# Fitting a minibinder to a Fibrobacter DUF3791 protein

An oily side chain gains from being buried, while a polar one gives up water and needs a partner in return. A site on the DUF3791 domain-containing protein from an unclassified Fibrobacter poses both problems at once: its helices display leucine, valine and isoleucine close to tyrosine, asparagine and aspartate.

Target sequence, possibly one domain of the protein: MCTAKELEFSVFVIHKLASAWGKTPAEVYAVLNDTKILDDYLIPCYDTLHTMGSEAVTAELTDFARERGVAV

Starting minibinder, 75 residues: MEKLKEALESFLEFLKKYDPDSYEKVKELAEEFLENSDDKSEEEIKEIFAEIYENISDRAKILFLLHVVDYFASL

The predicted pose of the binder on its target:
Amino acid sequence: MCTAKELEFSVFVIHKLASAWGKTPAEVYAVLNDTKILDDYLIPCYDTLHTMGSEAVTAELTDFARERGVAV
Amino acid sequence: MEKLKEALESFLEFLKKYDPDSYEKVKELAEEFLENSDDKSEEEIKEIFAEIYENISDRAKILFLLHVVDYFASL
């Protein structure tokens, strides 16, 4: 079970990706869900990811999505 | 109020798709709200949405916050 801070961080990151990818937050959620990045990385790796700058997190998640076949 | 109902409807549509187990837990509570929302105080609305939030998975909580959090902050 995630804390409020962990959930808020995931929401923050999704909004950042929405801006970077030119998609709605709902579309970003769908991408992260379909690629399993949401369950395998974004949610479980809060302790590491929240210490990074938002631009670094965005770049890393974009690279991850591309590795899993997403055109972003 | 209409914007809040629209946000909840959108959330439920996505929840049914992405986390059907969570959807089943809260669908009756959410539908009751949608049918009777005009009769509810801000306090009652907050309690209903808090109950929905507490009964869904962590991944569904993220979806909930994306769809409805601004309306909670404004309540």

The binder meets the site with its first and fourth helices. Each design edits the best binder so far, called the template, and is compared with it. All structures and binding effects here come from computation rather than experiment.

## 1. What do valine at 53 and serine at 58 do?

Y53V+D58S changes a helix 3 tyrosine that grazes target L7, and a helix 4 aspartate that rests against target M1 and C2, hydrogen bonding to the C2 backbone.

The pair is predicted to diminish binding, so the template stays. V53 makes no lasting contact, and S58 touches target C2 and I43 without the hydrogen bond. That lost bond may matter, but either edit could be responsible.

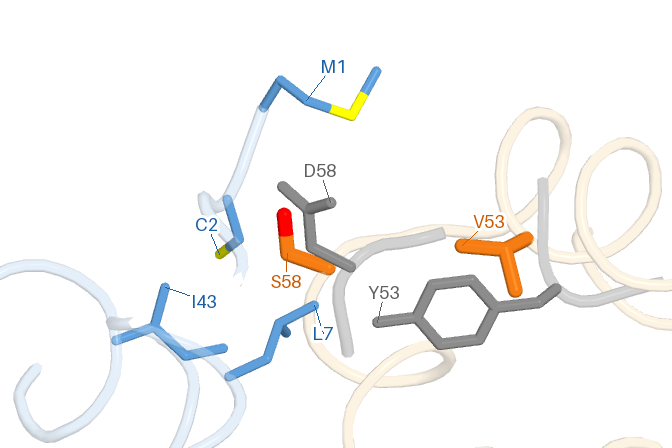
Y53V+D58S beside target M1, C2, L7 and I43, with old side chains gray, new ones orange and target residues blue. Here and below, any dashes link polar atoms that lie close in one sampled model; the text counts only contacts that most of the models share.

## 2. How do phenylalanine at 18 and leucine at 59 fare?

Y18F+R59L removes polar groups from two helices. Y18, in helix 1, lies against target Y29, A30 and N33. R59, in helix 4, hydrogen bonds to target N33 and the Y29 backbone, and forms a salt bridge with D39.

The modelled interface deteriorates sharply, leaving no reliable pose. Leucine cannot replace arginine's polar bonds, a plausible cost, though Y18F may contribute too.

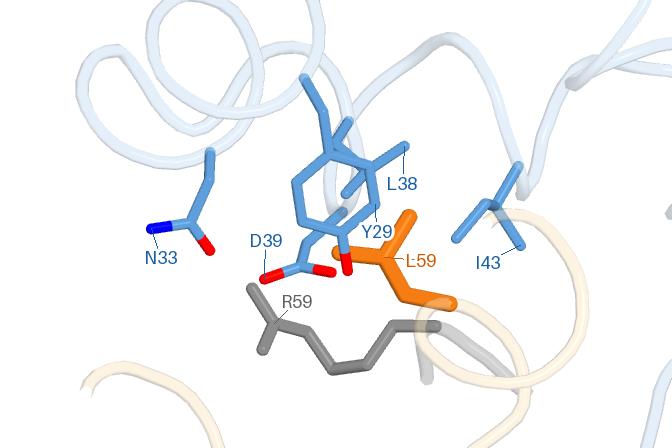
R59L overlaid on the template's pose, near target Y29, N33, L38, D39 and I43.

## 3. What if phenylalanine at 18 accompanies glutamine at 63?

Y18F+L63Q removes the hydroxyl from the ring beside target Y29, A30 and N33, and replaces a helix 4 leucine that leans on target Y29.

This combination is predicted to be severely damaging, and the binder's placement becomes uncertain. Glutamine may suit the aromatic neighbour poorly, but its effect cannot be separated from that of Y18F.

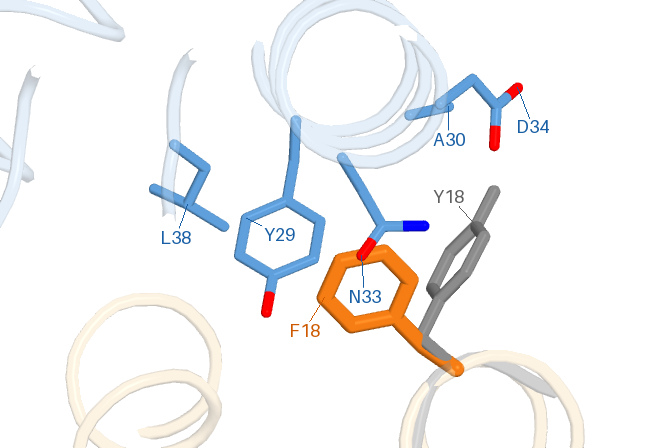
Y18F overlaid on the template's pose, near target Y29, A30, N33, D34 and L38.

## 4. What happens with lysine at 59?

R59K keeps the positive charge on the residue that bonds to target Y29, N33 and D39.

The edit is predicted to be tolerated, with no clear gain, and the template keeps arginine. K59 preserves all three polar links and adds packing against target L38, D39 and I43. A long, positively charged side chain of either kind seems to serve.

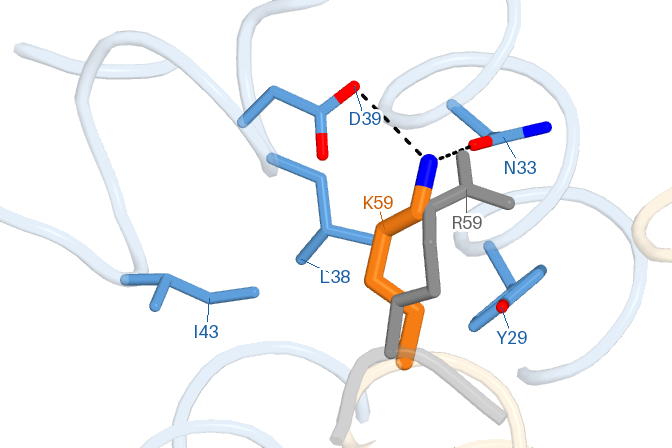
R59K among target Y29, N33, L38, D39 and I43.

## 5. How does the site respond to phenylalanine at both 18 and 63?

Y18F+L63F changes two residues that touch target Y29; Y18 also reaches target A30 and N33.

The pair is predicted to diminish binding greatly, and no dependable pose emerges. A ring at 63 may crowd the target's tyrosine. However, every design containing Y18F has now fared this way, so the missing hydroxyl is also a suspect, although it is never tested alone.

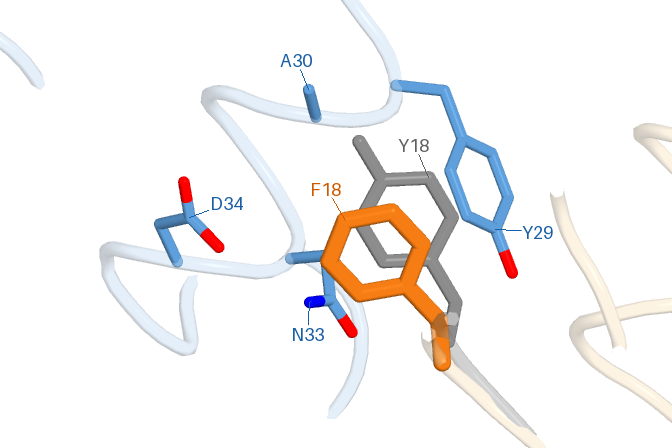
Y18F overlaid on the template's pose, near target Y29, A30, N33 and D34.

## 6. What comes of larger side chains at 14 and 63?

F14Y+L63W adds a hydroxyl to the helix 1 ring that sits on target A26, and puts tryptophan where leucine meets target Y29.

Here the modelled interface deteriorates drastically, with no trustworthy arrangement of the chains. Extra bulk could be at fault, but either position might account for it.

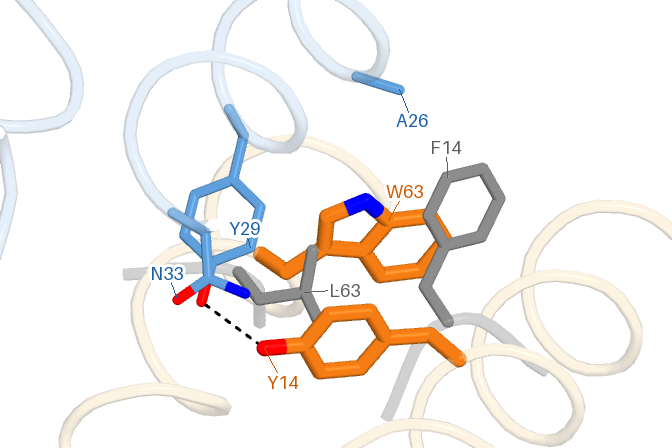
F14Y+L63W near target A26, Y29 and N33.

## 7. How does tyrosine compare with leucine at 66?

L66Y replaces the helix 4 leucine nestled among target V11, I14 and Y29.

On its own, this edit is predicted to be highly damaging. The model cannot place the binder with confidence. The likely reading is that this greasy patch fits leucine closely and does not suit a longer, rigid ring with a polar tip.

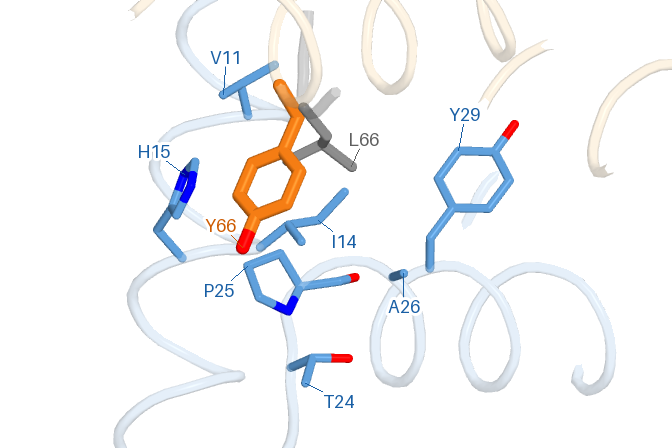
L66Y overlaid on the template's pose, near target V11, I14, H15, T24, P25, A26 and Y29.

## 8. What does methionine do at 58?

D58M puts a flexible, nonpolar chain in place of the aspartate that touches target M1 and hydrogen bonds to the C2 backbone.

The swap is predicted to leave binding about the same, and it is not adopted. M58 lies against target C2, E6, L7 and I43, but the hydrogen bond disappears and binder I62 loses touch with target L7. The gains and losses may roughly cancel.

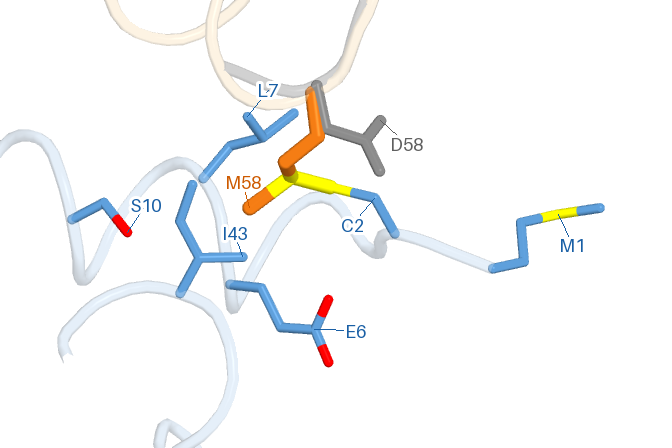
D58M beside target M1, C2, E6, L7, S10 and I43.

## 9. What about glutamine at 18 with lysine at 59?

Y18Q+R59K exchanges the ring lying on target Y29, A30 and N33 for an amide, and revisits the arginine bonded to target Y29, N33 and D39.

Together they are predicted to boost binding, and this design becomes the template. Q18 still touches target Y29 and A30, and now hydrogen bonds to both the side chain and backbone of N33. K59 makes the same contacts as in design 4. Since R59K alone changes little, glutamine probably supplies the gain: its amide can both donate and accept hydrogen bonds, making it a natural partner for asparagine.

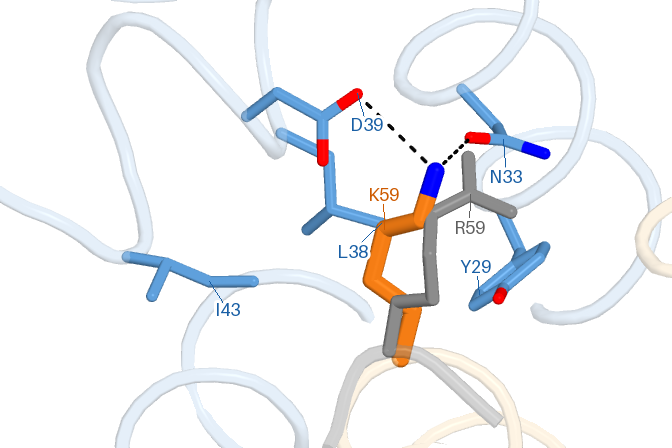
R59K among target Y29, N33, L38, D39 and I43.

## 10. What follows from glutamate at 59 and alanine at 66?

K59E+L66A reverses the charge paired with target D39 and shortens the leucine that, in this template, touches target V11, I14, P25 and Y29.

The result is predicted to be very damaging, with no convincing pose, and both edits are dropped. Glutamate would be expected to repel the aspartate, while alanine would leave the greasy patch underfilled. Either could be enough.

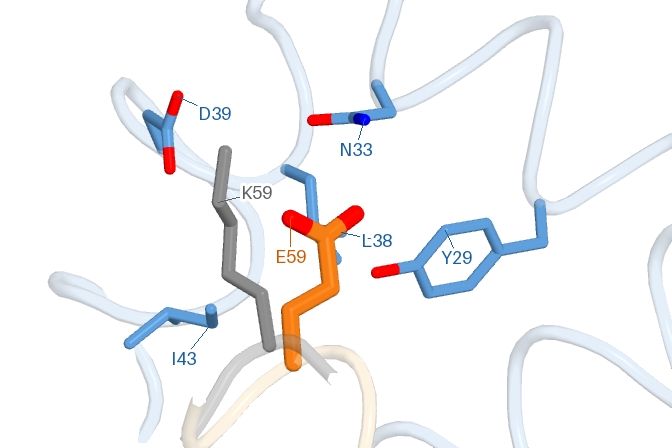
K59E overlaid on the template's pose, near target Y29, N33, L38, D39 and I43.

## 11. How does isoleucine behave at 59 and 63?

K59I+L63I replaces the lysine that bridges to target D39 and the leucine resting on target Y29.

Once again the modelled interface deteriorates steeply, and the binder finds no reliable position. Isoleucine offers no charge, and its branch near the backbone suits helices less well than leucine's shape does. Every design that removes the positive charge at 59 has fared badly, though always alongside another edit.

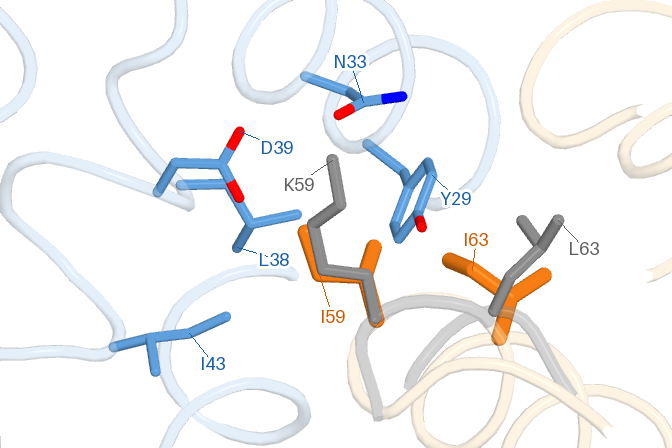
K59I+L63I overlaid on the template's pose, near target Y29, N33, L38, D39 and I43.

## 12. What does asparagine do at 14?

F14N turns the phenylalanine resting on target A26 into a small polar residue.

This edit is predicted to be advantageous and joins the template. N14 only brushes target A26, so new contacts do not explain the gain. Less bulk might let neighbouring residues settle, which would also fit the outcome of design 6, but that is conjecture.

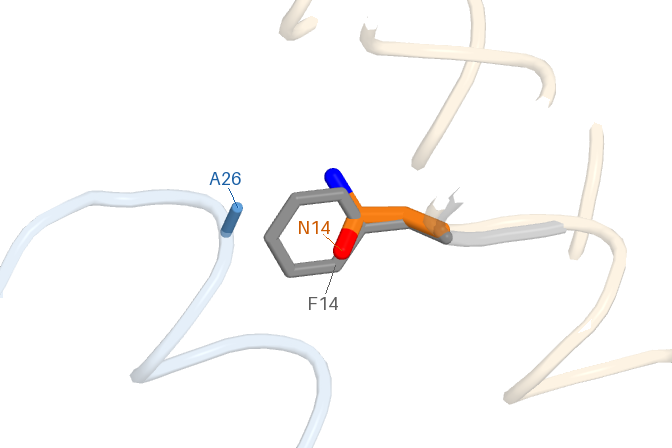
F14N next to target A26.

## 13. How does methionine at 58 fare in this template?

D58M again replaces the aspartate holding target M1 and C2, now with N14, Q18 and K59 present in the binder.

This time it is predicted to diminish binding, and D58 stays. M58 touches only target C2. It gives up the backbone hydrogen bond without the broader packing that may have compensated in design 8.

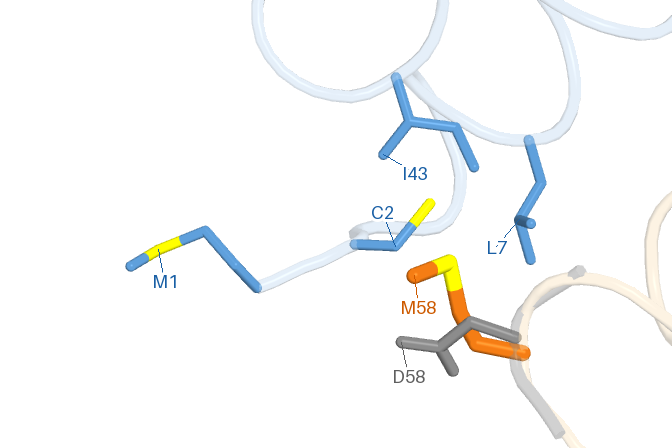
D58M beside target M1, C2, L7 and I43.

## 14. What do glutamine at 19 and threonine at 69 bring?

D19Q+V69T changes a loop aspartate just after helix 1 and a valine in helix 4. Neither has a lasting contact with the target.

The modelled interface improves, and both edits are carried forward. Q19 hydrogen bonds to target Y29 and N33, while binder K59 gives up its bond to N33. T69 still makes no consistent contact. The longer, neutral amide at 19 is the likelier contributor, though neither edit is tested alone.

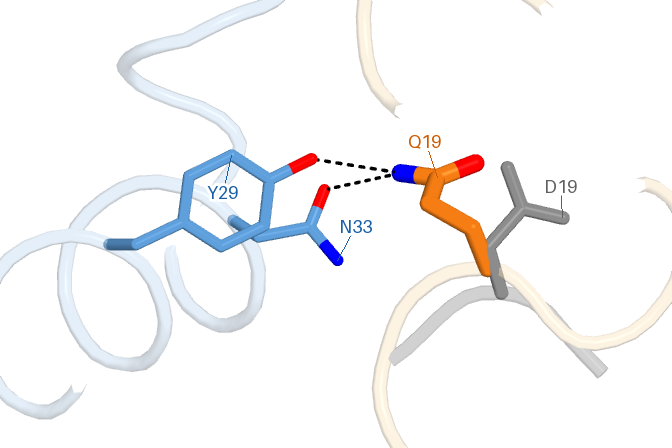
D19Q with target Y29 and N33.

## 15. What does methionine at 58 do with Q19 and T69 in place?

D58M is applied to the updated template, where aspartate still touches target M1 and bonds to the C2 backbone.

The edit is predicted to be damaging and is set aside. M58 reaches target T3, E6, L7 and I43 but leaves M1 and C2. Wider packing apparently does not make up for the hydrogen bond in this setting.

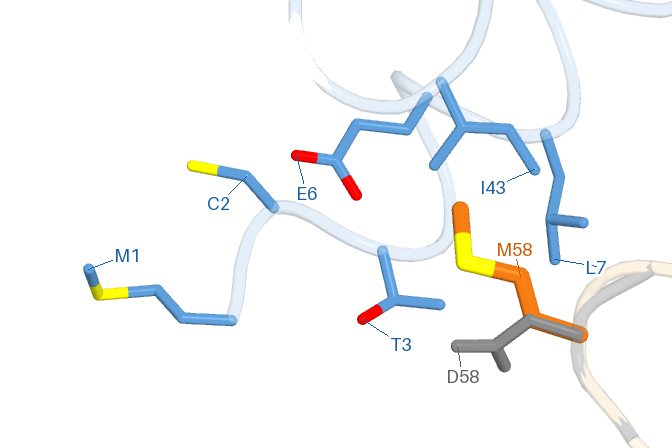
D58M beside target M1, C2, T3, E6, L7 and I43.

## 16. How do valine at 19 and arginine at 59 work together?

Q19V+K59R replaces the glutamine bonded to target Y29 and N33, and the lysine linked to target D39 and the Y29 backbone.

The modelled interface deteriorates, so the template is unchanged. V19 merely skims target Y29. R59 keeps lysine's polar links and regains the bond to target N33, but no longer packs against I43. Because arginine and lysine performed alike earlier, losing glutamine's hydrogen bonds is the more probable cause.

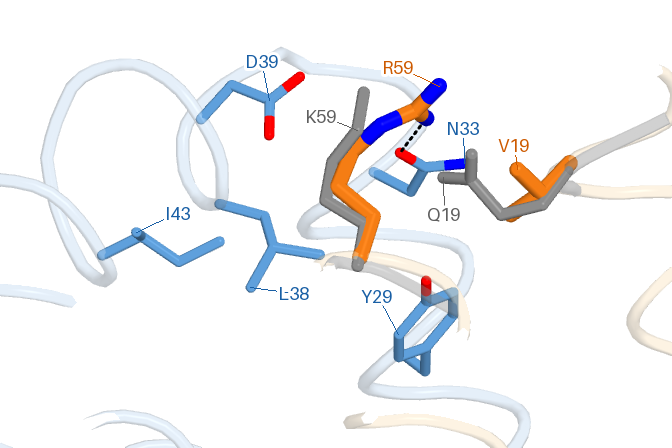
Q19V+K59R near target Y29, N33, L38, D39 and I43.

## 17. What happens when glutamine at 9 joins methionine at 58?

E9Q+D58M neutralizes a helix 1 glutamate with no lasting target contact and replaces the aspartate bonded to target C2.

The pair is predicted to diminish binding substantially and is not kept. Q9 stays clear of the target, and M58 touches only target I43. The drop exceeds that of D58M alone, so E9Q may act indirectly, but the contacts do not show how.

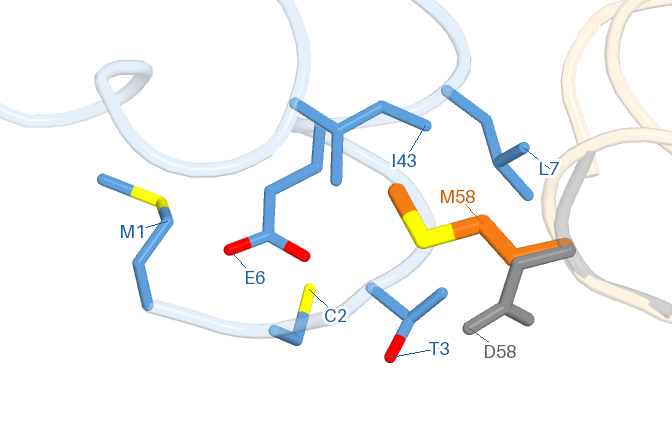
D58M beside target M1, C2, T3, E6, L7 and I43.

## What this target wants from a binder

The best binder is design 14, which carries F14N+Y18Q+D19Q+R59K+V69T. It is predicted to bind far better than the starting design, with a confidently modelled interface.

Final sequence: MEKLKEALESFLENLKKQQPDSYEKVKELAEEFLENSDDKSEEEIKEIFAEIYENISDKAKILFLLHVTDYFASL

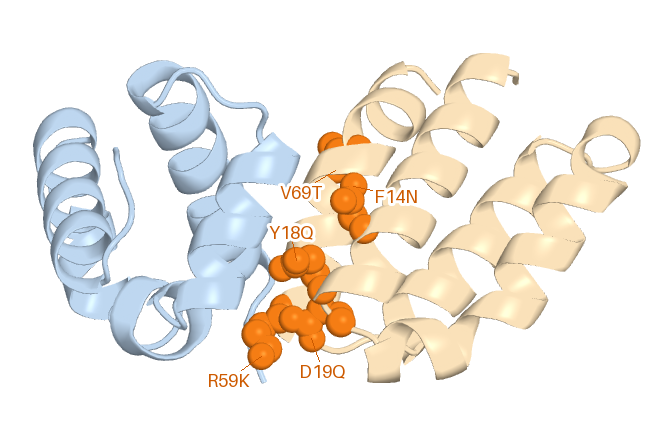
The final complex, with the target pale blue, the binder pale orange and side chains that differ from the start as orange spheres.

The predictions favor a nonpolar face on helix 4, where binder I62, L63, L65 and L66 cover target L7, V11, I14, Y29 and I43, helped by K61 against target L7. Leucine is the supported choice at 66, where tyrosine alone is very damaging in the model. It is also the safer choice at 63, although every replacement there comes with a second edit.

Around that face, they favor well-matched polar groups: glutamines at binder 18 and 19 for target N33 and Y29, lysine or arginine at 59 for target D39, and aspartate at 58 for the backbone of target C2. At binder 14, small, polar asparagine is preferred to phenylalanine.

The modelled results argue against added bulk at 63 or 66, loss of the positive charge at 59, and trading the polar groups at 18, 19 or 58 for purely nonpolar packing.